# Fitting a minibinder to a surface of grease and charge

How do you cover a greasy patch when its neighbors are charged? That is the problem posed by our target, a cyclodeaminase/cyclohydrolase family protein from Bacillota. The site mixes methionine, leucine and phenylalanine with acidic and basic side chains, and a binder has to negotiate them all.

Here is the target: MNDVFKGSVDQFLENTSSDSPTPGGGSVAALTGALGAALVQMVGNLTVGKEKYRHVEDEIKELVRKGTHLMDKQKKLAEDDMAHFDSFMEVLSLPKNTPEEQETRKKRLQQALKDATETPLAIASAGVEVLTLTALVAEKGTKNAISDAGVAAHLAEAAVQAALITADCNIPRIEDQTFVQWAEKKKENLSSEAQRLKSESLRNVHSRMG

And here is our 73-residue starting binder: SVRARRREAMRILAGVLIDLREMAIADGGRDPRLNNAIRRIEAYLAAPIDAPGADKTYESIESSVLEVNGIPR

Modelled complex:
């Protein structure tokens, strides 16, 4: 079941709450980031075509295009996150009878752990990009939908922080210390940038709500 | 196809079963989660190819296998 976005929201919730390995926290974080991107696009689409906002129209049109790309990217990343369990099962099914087989299995496991760490980091990175658009639309978008920009700020930041927890799950088992150092630094940077962009967005939202 | 998915699942679980049995021998048979996963895989492999609910059964077994191998959800 690799195309989760063809099913209903009810089915997604049922699967998430079950004992099935997917959807999990990483997939949920990616869906949350996609919802944030959708709200940014909504505010942008409600801004385009209004006389009051004509001076920012080209900038907001570009924001909507970027938001569409990020929404699609988060959807793909949710599917990638779920696919990692199939990769782990394949590795666990490999023979380990000879030293060559043992070494192959170990290398495949290390690569699967790296892949399972990189996907949540990409979800978080895409969430920070959504927050960048959120801050822009909170400043320049229609006041009529400013509360939706505020919701997007909370959802996109939550998606970032949730994805970073998922990235932590496999790091202790990764042997490549250069990769581990890179991942830890990326986590730190993404977390602090998400917090900063959420605060910037909400400042504009609260100022413009009155 | 349904049959193709079932055959692939059986291939994966046959390999996993060998690994879990070796783990159980090393553990002295003390881990009930490991013993339960082994029993469930054995039942899955013994069931007819067209047994109902095979996809859901595989997902539940997958969760147990990942858990005993320390792979978080």
């Amino acid at each position: 079941m690799n195309d989760v976005f063809k099913g209903s929201v009810d089915q997604f919730l049922e699967n998430t709450s079950s004992d099935s390995p997917t959807p999990g926290g990483g997939s949920v974080a990616a869906l949350t980031g996609a919802l944030g991107a959708a709200l940014v696009q909504m505010v942008g689409n409600l801004t385009v075509g209004k006389e009051k906002y004509r001076h920012v129209e080209d900038e907001i049109k570009e924001l909507v295009r970027k938001g569409t790309h990020l929404m699609d990217k988060q959807k793909k990343l949710a599917e990638d996150d779920m696919a990692h369990f199939d990769s782990f099962m394949e590795v666990l099914s490999l023979p380990k009878n000879t030293p060559e087989e043992q070494e192959t299995r170990k290398k495949r496991l290390q690569q699967a752990l790296k892949d399972a760490t990189e996907t949540p980091l990409a979800i978080a990175s895409a969430g920070v990009e959504v927050l960048t658009l959120t801050a822009l639309v909170a400043e320049k978008g229609t006041k009529n939908a400013i509360s939706d920009a505020g919701v997007a700020a909370h959802l996109a930041e939550a998606a970032v922080q949730a994805a970073l927890i998922t990235a932590d799950c496999n790091i202790p088992r990764i042997e490549d210390q250069t990769f581990v150092q890179w991942a830890e630094k990326k986590k730190e940077n993404l977390s602090s940038e998400a917090q900063r962009l959420k605060s910037e967005s909400l400042r504009n939202v609260h100022s413009r709500m009155g | 196809s349904v049959r193709a998915r079932r055959r692939e699942a059986m291939r994966i679980l046959a390999g996993v079963l060998i690994d879990l049995r070796e783990m159980a021998i090393a553990d002295g048979g003390r881990d009930p989660r490991l013993n339960n996963a082994i029993r469930r895989i054995e039942a899955y492999l013994a069931a007819p190819i067209d047994a109902p609910g095979a996809d859901k059964t595989y997902e539940s077994i997958e969760s147990s296998v990942l858990e005993v191998n320390g792979i978080p959800r």

Every structure and binding effect we discuss is inferred by computation, and none is observed in an experiment. Each trial mutates the best design so far, which we call the parent. Mutated residues belong to the binder, and the partners they touch belong to the target.

## R11H, D19Y and N69R

In helix 1, the binder's Arg11 forms a salt bridge with Glu90, while its Asp19 pairs with Lys96 and Arg105. In helix 3, Asn69 rests on Leu92 and makes a backbone hydrogen bond to Arg173.

This trio is worth a look, because it is predicted to impair binding severely. No reliable pose emerges. Giving up those charge pairs could be costly, but we cannot apportion blame. We keep the starting design.

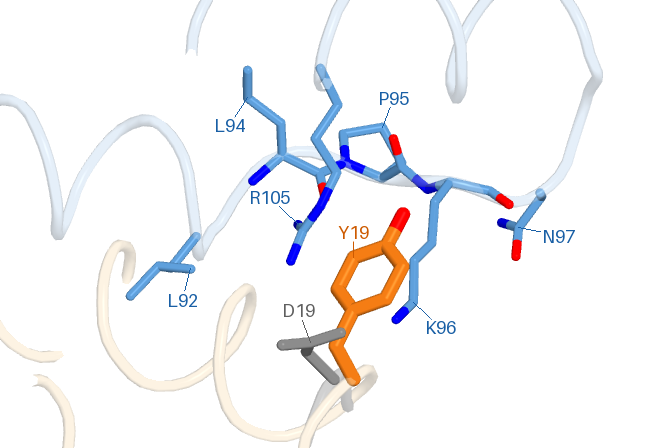
D19Y is overlaid on the parent's pose near target Lys96 and Arg105, with the old side chain gray, the new one orange and target residues blue. Throughout, dashed lines are the polar contacts of just the one model drawn; a bond that most other predictions lack is treated as absent in the text.

## G15R, E62Q and V65T

Gly15, in helix 1, grazes Leu92 and Ser93. In helix 3, Glu62 lies against Pro21 and Met89, close to the like charge of Asp86, and Val65 also touches Met89.

For this variant, predicted binding is weaker than the parent's, so we set it aside. Arg15 reaches Ser93, Gln62 hydrogen-bonds to Asp86, and Thr65 still meets Met89, but the binder's Asn69 loses its bond to Arg173. Perhaps threonine's hydroxyl sits poorly against methionine.

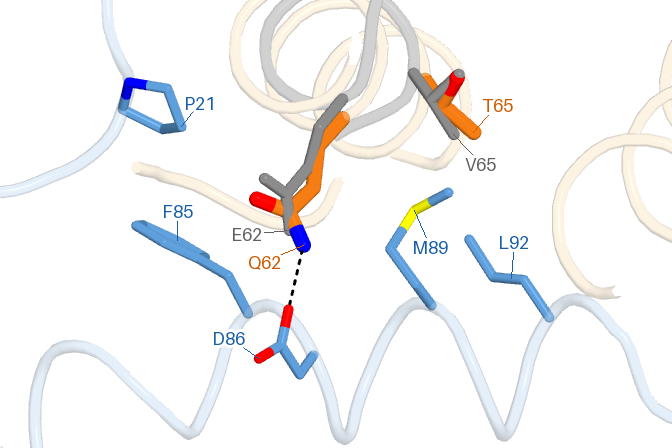
E62Q and V65T are shown with target Pro21, Asp86 and Met89.

## I12H

Ile12, in helix 1, nestles against Met89, Glu90 and Ser93.

I12H greatly weakens predicted binding and is dropped. With no trustworthy pose to inspect, we can only infer that a polar imidazole is a poor substitute for hydrocarbon beside Met89.

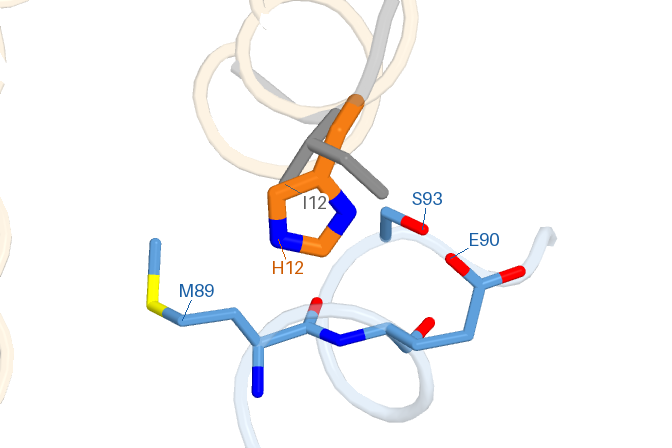
I12H is overlaid on the parent's pose beside target Met89, Glu90 and Ser93.

## R11K, E62S and I71N

Arg11 pairs with Glu90, Glu62 sits by Pro21, Met89 and Asp86, and Ile71, in the tail after helix 3, leans on Phe88.

Put simply, these mutations are expected to make the binder stick far less tightly, and the parent stays. The model finds no convincing arrangement. Lysine preserves the charge, whereas serine and asparagine surrender nonpolar surface, which may matter more.

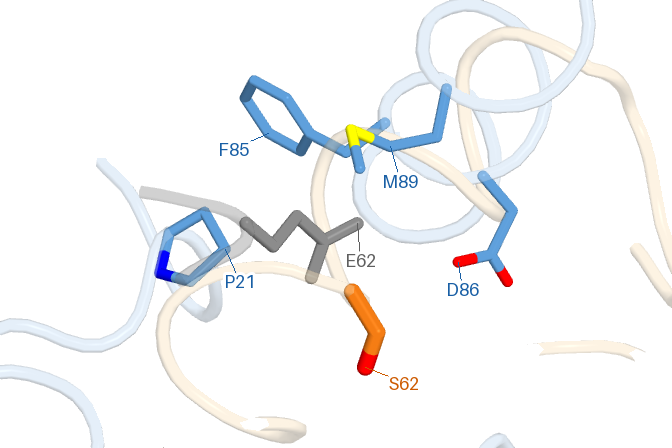
E62S is overlaid on the parent's pose near target Pro21, Asp86 and Met89.

## E62Q

Now consider Glu62 alone, resting on Pro21 and Met89 with its carboxylate near Asp86.

Following E62Q, the modelled complex is more stable, and this becomes our parent. Gln62 keeps the packing and hydrogen-bonds to Asp86. An amide of nearly the same shape apparently turns repulsion into attraction. The earlier setback with E62Q therefore probably came from its companions.

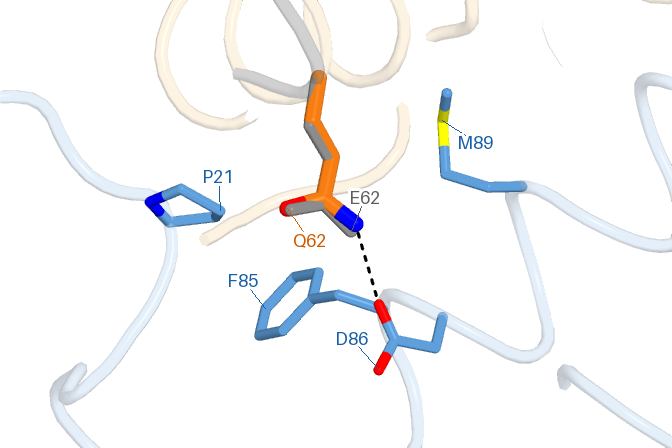
E62Q is shown among target Pro21, Phe85, Asp86 and Met89.

## E22Q, E59A, Q62E and R73Y

Glu22, in helix 1, pairs with Lys96. In helix 3, Glu59 skims Ser20 and Pro21, and Gln62 bonds to Asp86. The terminal Arg73, which initially hydrogen-bonded to the target's backbone around Pro21, only brushes Phe85 in this parent.

The combination merits attention because it sharply impairs computed binding, and we discard it. Gln22 bonds to Asn97, Ala59 stays peripheral, and Tyr73 meets Pro21 and Phe85. Glu62 again faces Asp86, and that repulsion, along with the lost salt bridge, plausibly contributes.

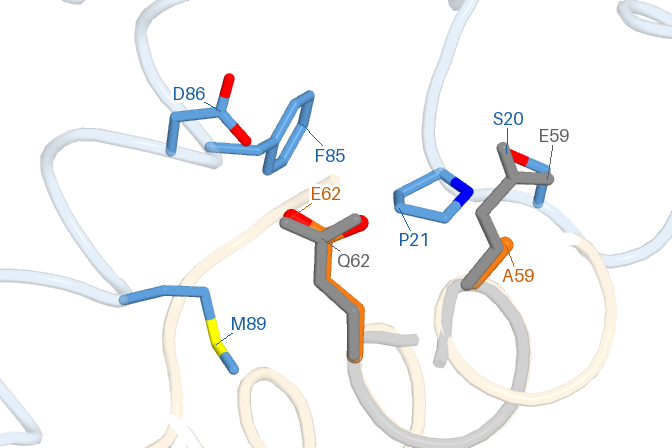
Q62E and E59A are shown with target Ser20, Pro21 and Asp86.

## L13M, D19A, Y58R and Q62A

Leu13 in helix 1 and Tyr58 in helix 3 hardly reach Met89. The binder's Asp19 holds Lys96 and Arg105, and Gln62 engages Pro21, Met89 and Asp86.

This variant's predicted binding is much weaker than the parent's, so it goes no further. Met13 gains contact with Met89, Arg58 pairs with Asp86, and Ala62 touches Phe85 and Met89. But the alanines forfeit the salt bridges at position 19 and the hydrogen bond at 62, which likely outweighs those gains.

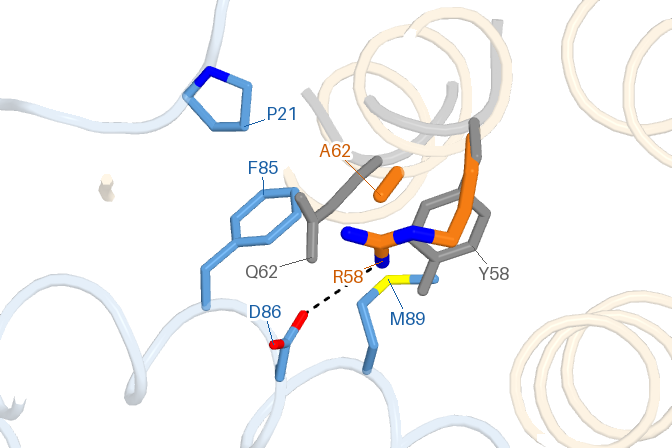
Q62A and Y58R are shown near target Phe85, Asp86 and Met89.

## R73E

At the binder's tip, Arg73 makes only glancing contact with Phe85.

R73E weakens modelled binding and is not kept. Glu73 actually packs against Pro21 and Phe85, but the binder's Ser63 loses a hydrogen bond to the backbone of target Asp19. Arginine's charge may suit this acidic neighborhood even when it touches little.

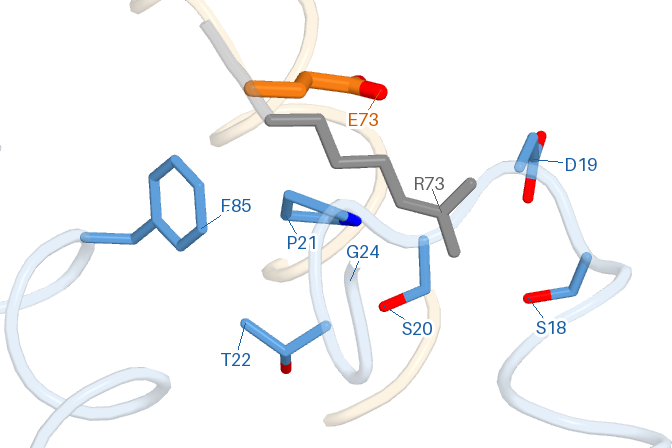
R73E is shown with target Asp19, Ser20, Pro21 and Phe85.

## I12F, L13F, L66F and P72F

Ile12 contacts Met89, Glu90 and Ser93, while Leu13 grazes Met89. Leu66, in helix 3, covers Phe85 and Met89, and Pro72, in the tail, touches Cys169.

In plain terms, the phenylalanines are predicted to loosen the binder's grip drastically, and we leave them behind. No dependable pose results. The rings together may crowd the interface, or losing proline may unsettle the tail.

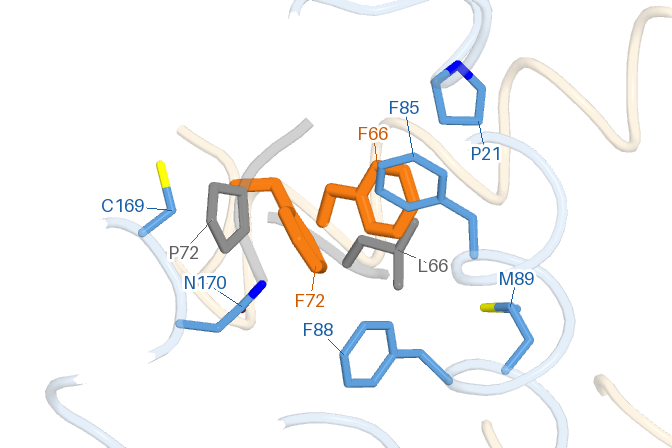
P72F and L66F are overlaid on the parent's pose near target Phe85, Phe88 and Cys169.

## I12W, D19E and N69Y

Ile12 sits on Met89, Glu90 and Ser93, the binder's Asp19 bridges Lys96 and Arg105, and Asn69 meets Leu92 and Arg173.

After these mutations, the computed complex is about equally stable, so the parent stands. Trp12 extends to Asp86, Glu19 preserves the salt bridges, and Tyr69 keeps Leu92 but loses the bond to Arg173. Gains and losses may cancel. Notice that tryptophan fits here, so size alone seems unlikely to explain the histidine result.

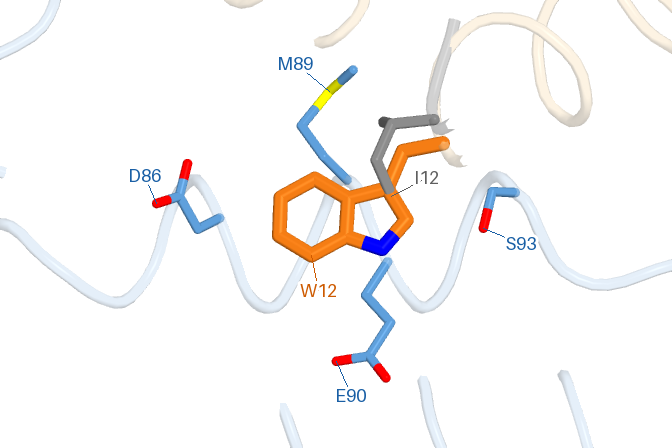
I12W is shown against target Asp86, Met89, Glu90 and Ser93.

## L66K

Leu66 lies against the nonpolar side chains of Phe85 and Met89.

L66K deserves a look, because it badly impairs predicted binding, and we reject it. There is no credible pose. Presumably, burying lysine's charge here costs hydration that these greasy neighbors cannot replace.

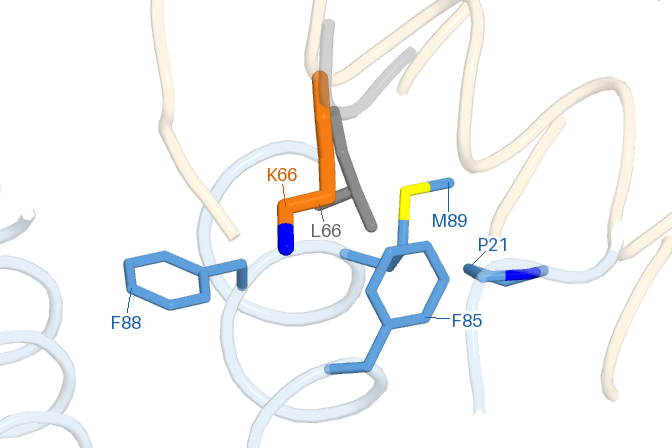
L66K is shown near target Phe85, Phe88 and Met89.

## I25A

Ile25, in helix 1, has no consistent contact with the target.

Here the predicted binding is on par with that of the parent, which we retain. Ala25 makes no steady contact either, so the interface probably has little use for this side chain.

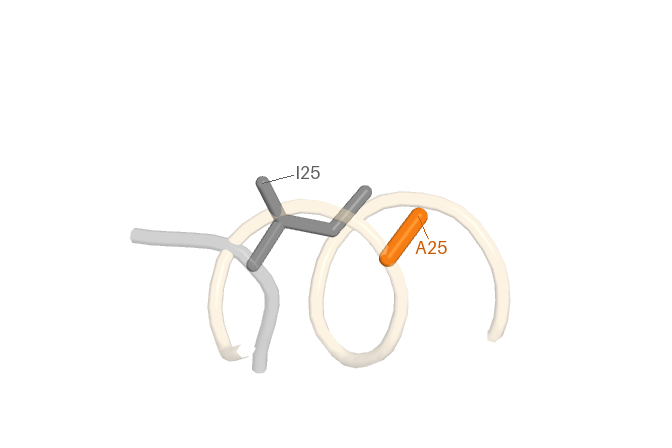
I25A is shown with no target residue close enough to draw.

## M10R, G15R and E59R

Met10, in helix 1, has no lasting target partner. Gly15 just brushes Leu92 and Ser93, and Glu59 does the same to Ser20 and Pro21.

Together these mutations improve predicted binding, giving us a new parent. Arg10 remains unengaged. Arg15 packs against Ser93 and Pro95 and hydrogen-bonds to the Ser93 backbone, while Arg59 touches Ser20 and forms a salt bridge with Asp86. Offering that acid a positive partner is an appealing explanation, though no mutation is isolated.

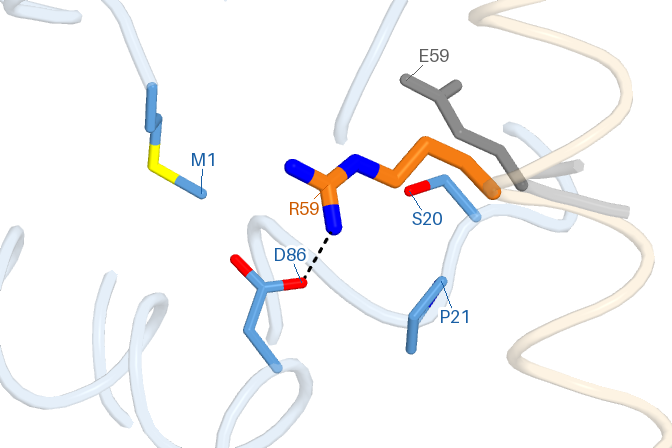
E59R is shown with target Ser20, Pro21 and Asp86.

## E8R, V16I, E22R and N69F

Along helix 1, Glu8 now has no steady partner, Val16 rests on Leu92 and Ser93, and Glu22 scarcely reaches Lys96. Asn69 still contacts Leu92 and Arg173.

Put simply, this set should make the binder stick more tightly, according to the model, and we adopt it. Ile16 adds contact with Met89. Phe69 lies on Leu92 and retains the backbone bond to Arg173. Arg8 finds no steady partner and Arg22 only skims Asn97, so fuller nonpolar packing is a plausible, unproven cause.

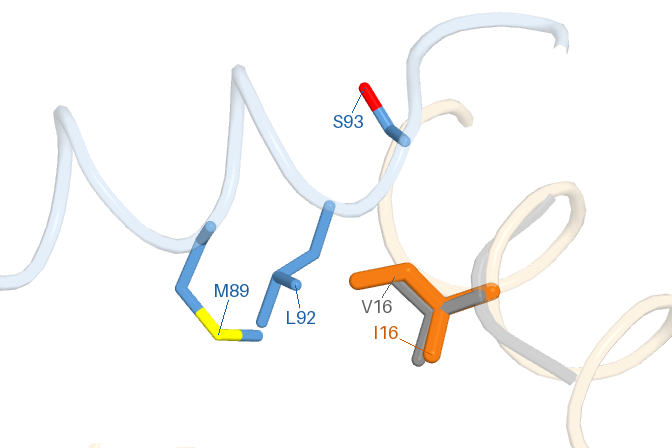
V16I is shown against target Met89, Leu92 and Ser93.

## I49L

Ile49 sits in a binder loop without sustained target contact.

Following I49L, the modelled complex is about as stable as before, and the parent is unchanged. Leu49 also stays clear of the target, so this conservative swap probably goes unnoticed.

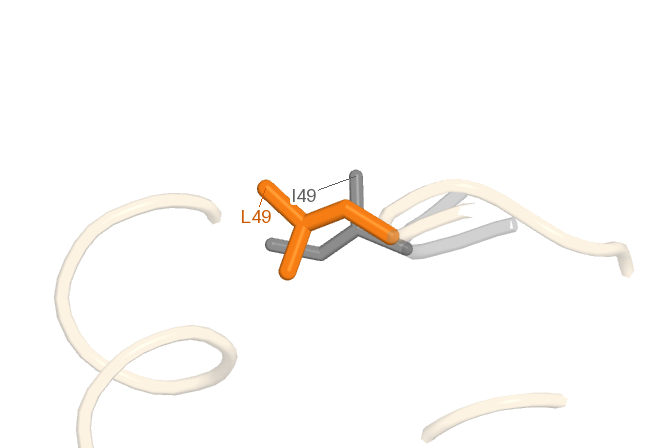
I49L is shown with no target residue near enough to include.

## I18E

Ile18, in helix 1, makes no regular contact with the target.

I18E is worth examining because it leaves predicted binding essentially unmoved, and we stay with the parent. Glu18 finds no partner either. Unlike at position 66, a new charge seems tolerable here, presumably because it stays outside the interface.

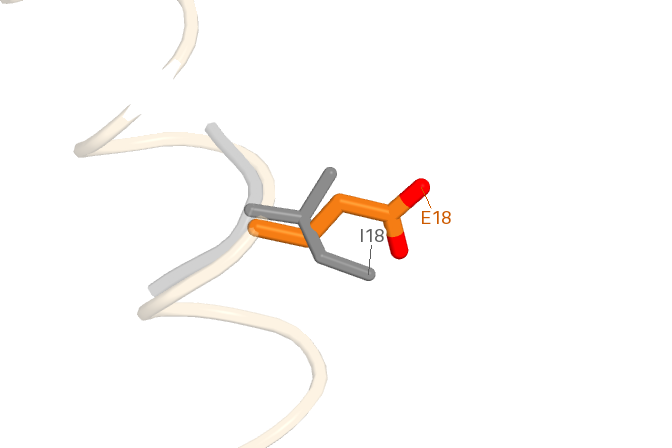
I18E is shown without target residues, since none lies close enough.

## R10L, R15E, R22E and F69A

Arg10 has no steady partner, Arg15 rests on Ser93, and Arg22 grazes Asn97. Phe69 covers Leu92 and bonds to Arg173.

This variant's computed binding is weaker than the parent's, and it is not carried forward. Leu10 and Glu22 lack steady contacts, and Glu15 still touches Ser93. Ala69 still reaches Leu92 but loses the Arg173 bond. The missing ring, the lost bond and the more negative charge could each contribute.

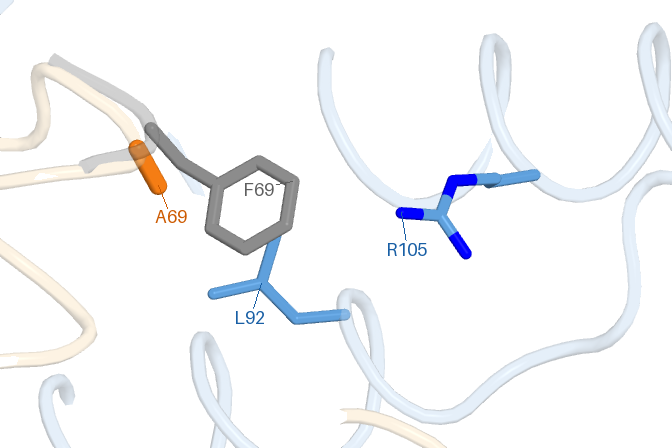
F69A is shown near target Leu92 and Arg105.

## What this target wants

The best design carries E62Q, then M10R, G15R and E59R, then E8R, V16I, E22R and N69F. It is predicted to bind far better than the start, with a confidently modelled interface.

Its sequence is: SVRARRRRARRILARILIDLRRMAIADGGRDPRLNNAIRRIEAYLAAPIDAPGADKTYRSIQSSVLEVFGIPR

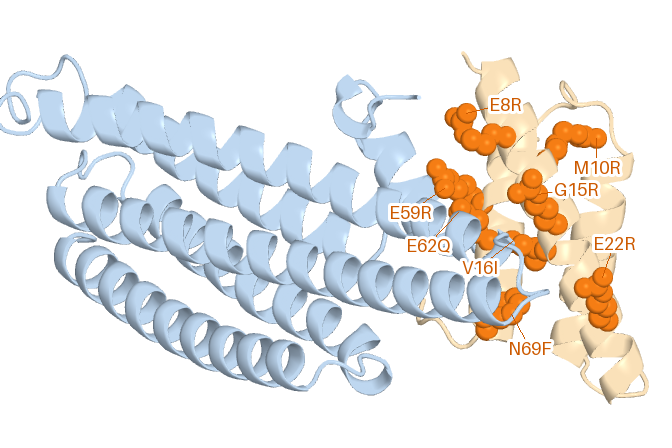
The final complex shows the target in pale blue and the binder in pale orange, with side chains that differ from the start as orange spheres.

The predictions favor a nonpolar center. Binder Ile12, Ile16, Val65, Leu66 and Phe69 cover the target's Phe85, Met89 and Leu92, while the tail's Ile71 and Pro72 meet Phe88 and Cys169. The backbone at binder positions 69 and 70 bonds to target Arg173.

Around that center, they favor complementary polar groups: an acid at binder position 19 for Lys96 and Arg105, and glutamine at 62 and probably arginine at 59 for Asp86. Arginine at 15 rests on Ser93, though its benefit, like those of Ile16 and Phe69, is only seen in combination.

The clearest things to avoid, according to single mutations, are histidine at binder position 12, lysine at 66, and glutamate at 62 or 73. Positions 18, 25 and 49 tolerate the changes tried. The modelled preference is for hydrocarbon over the greasy patch, with each charge at its rim matched to its neighbor.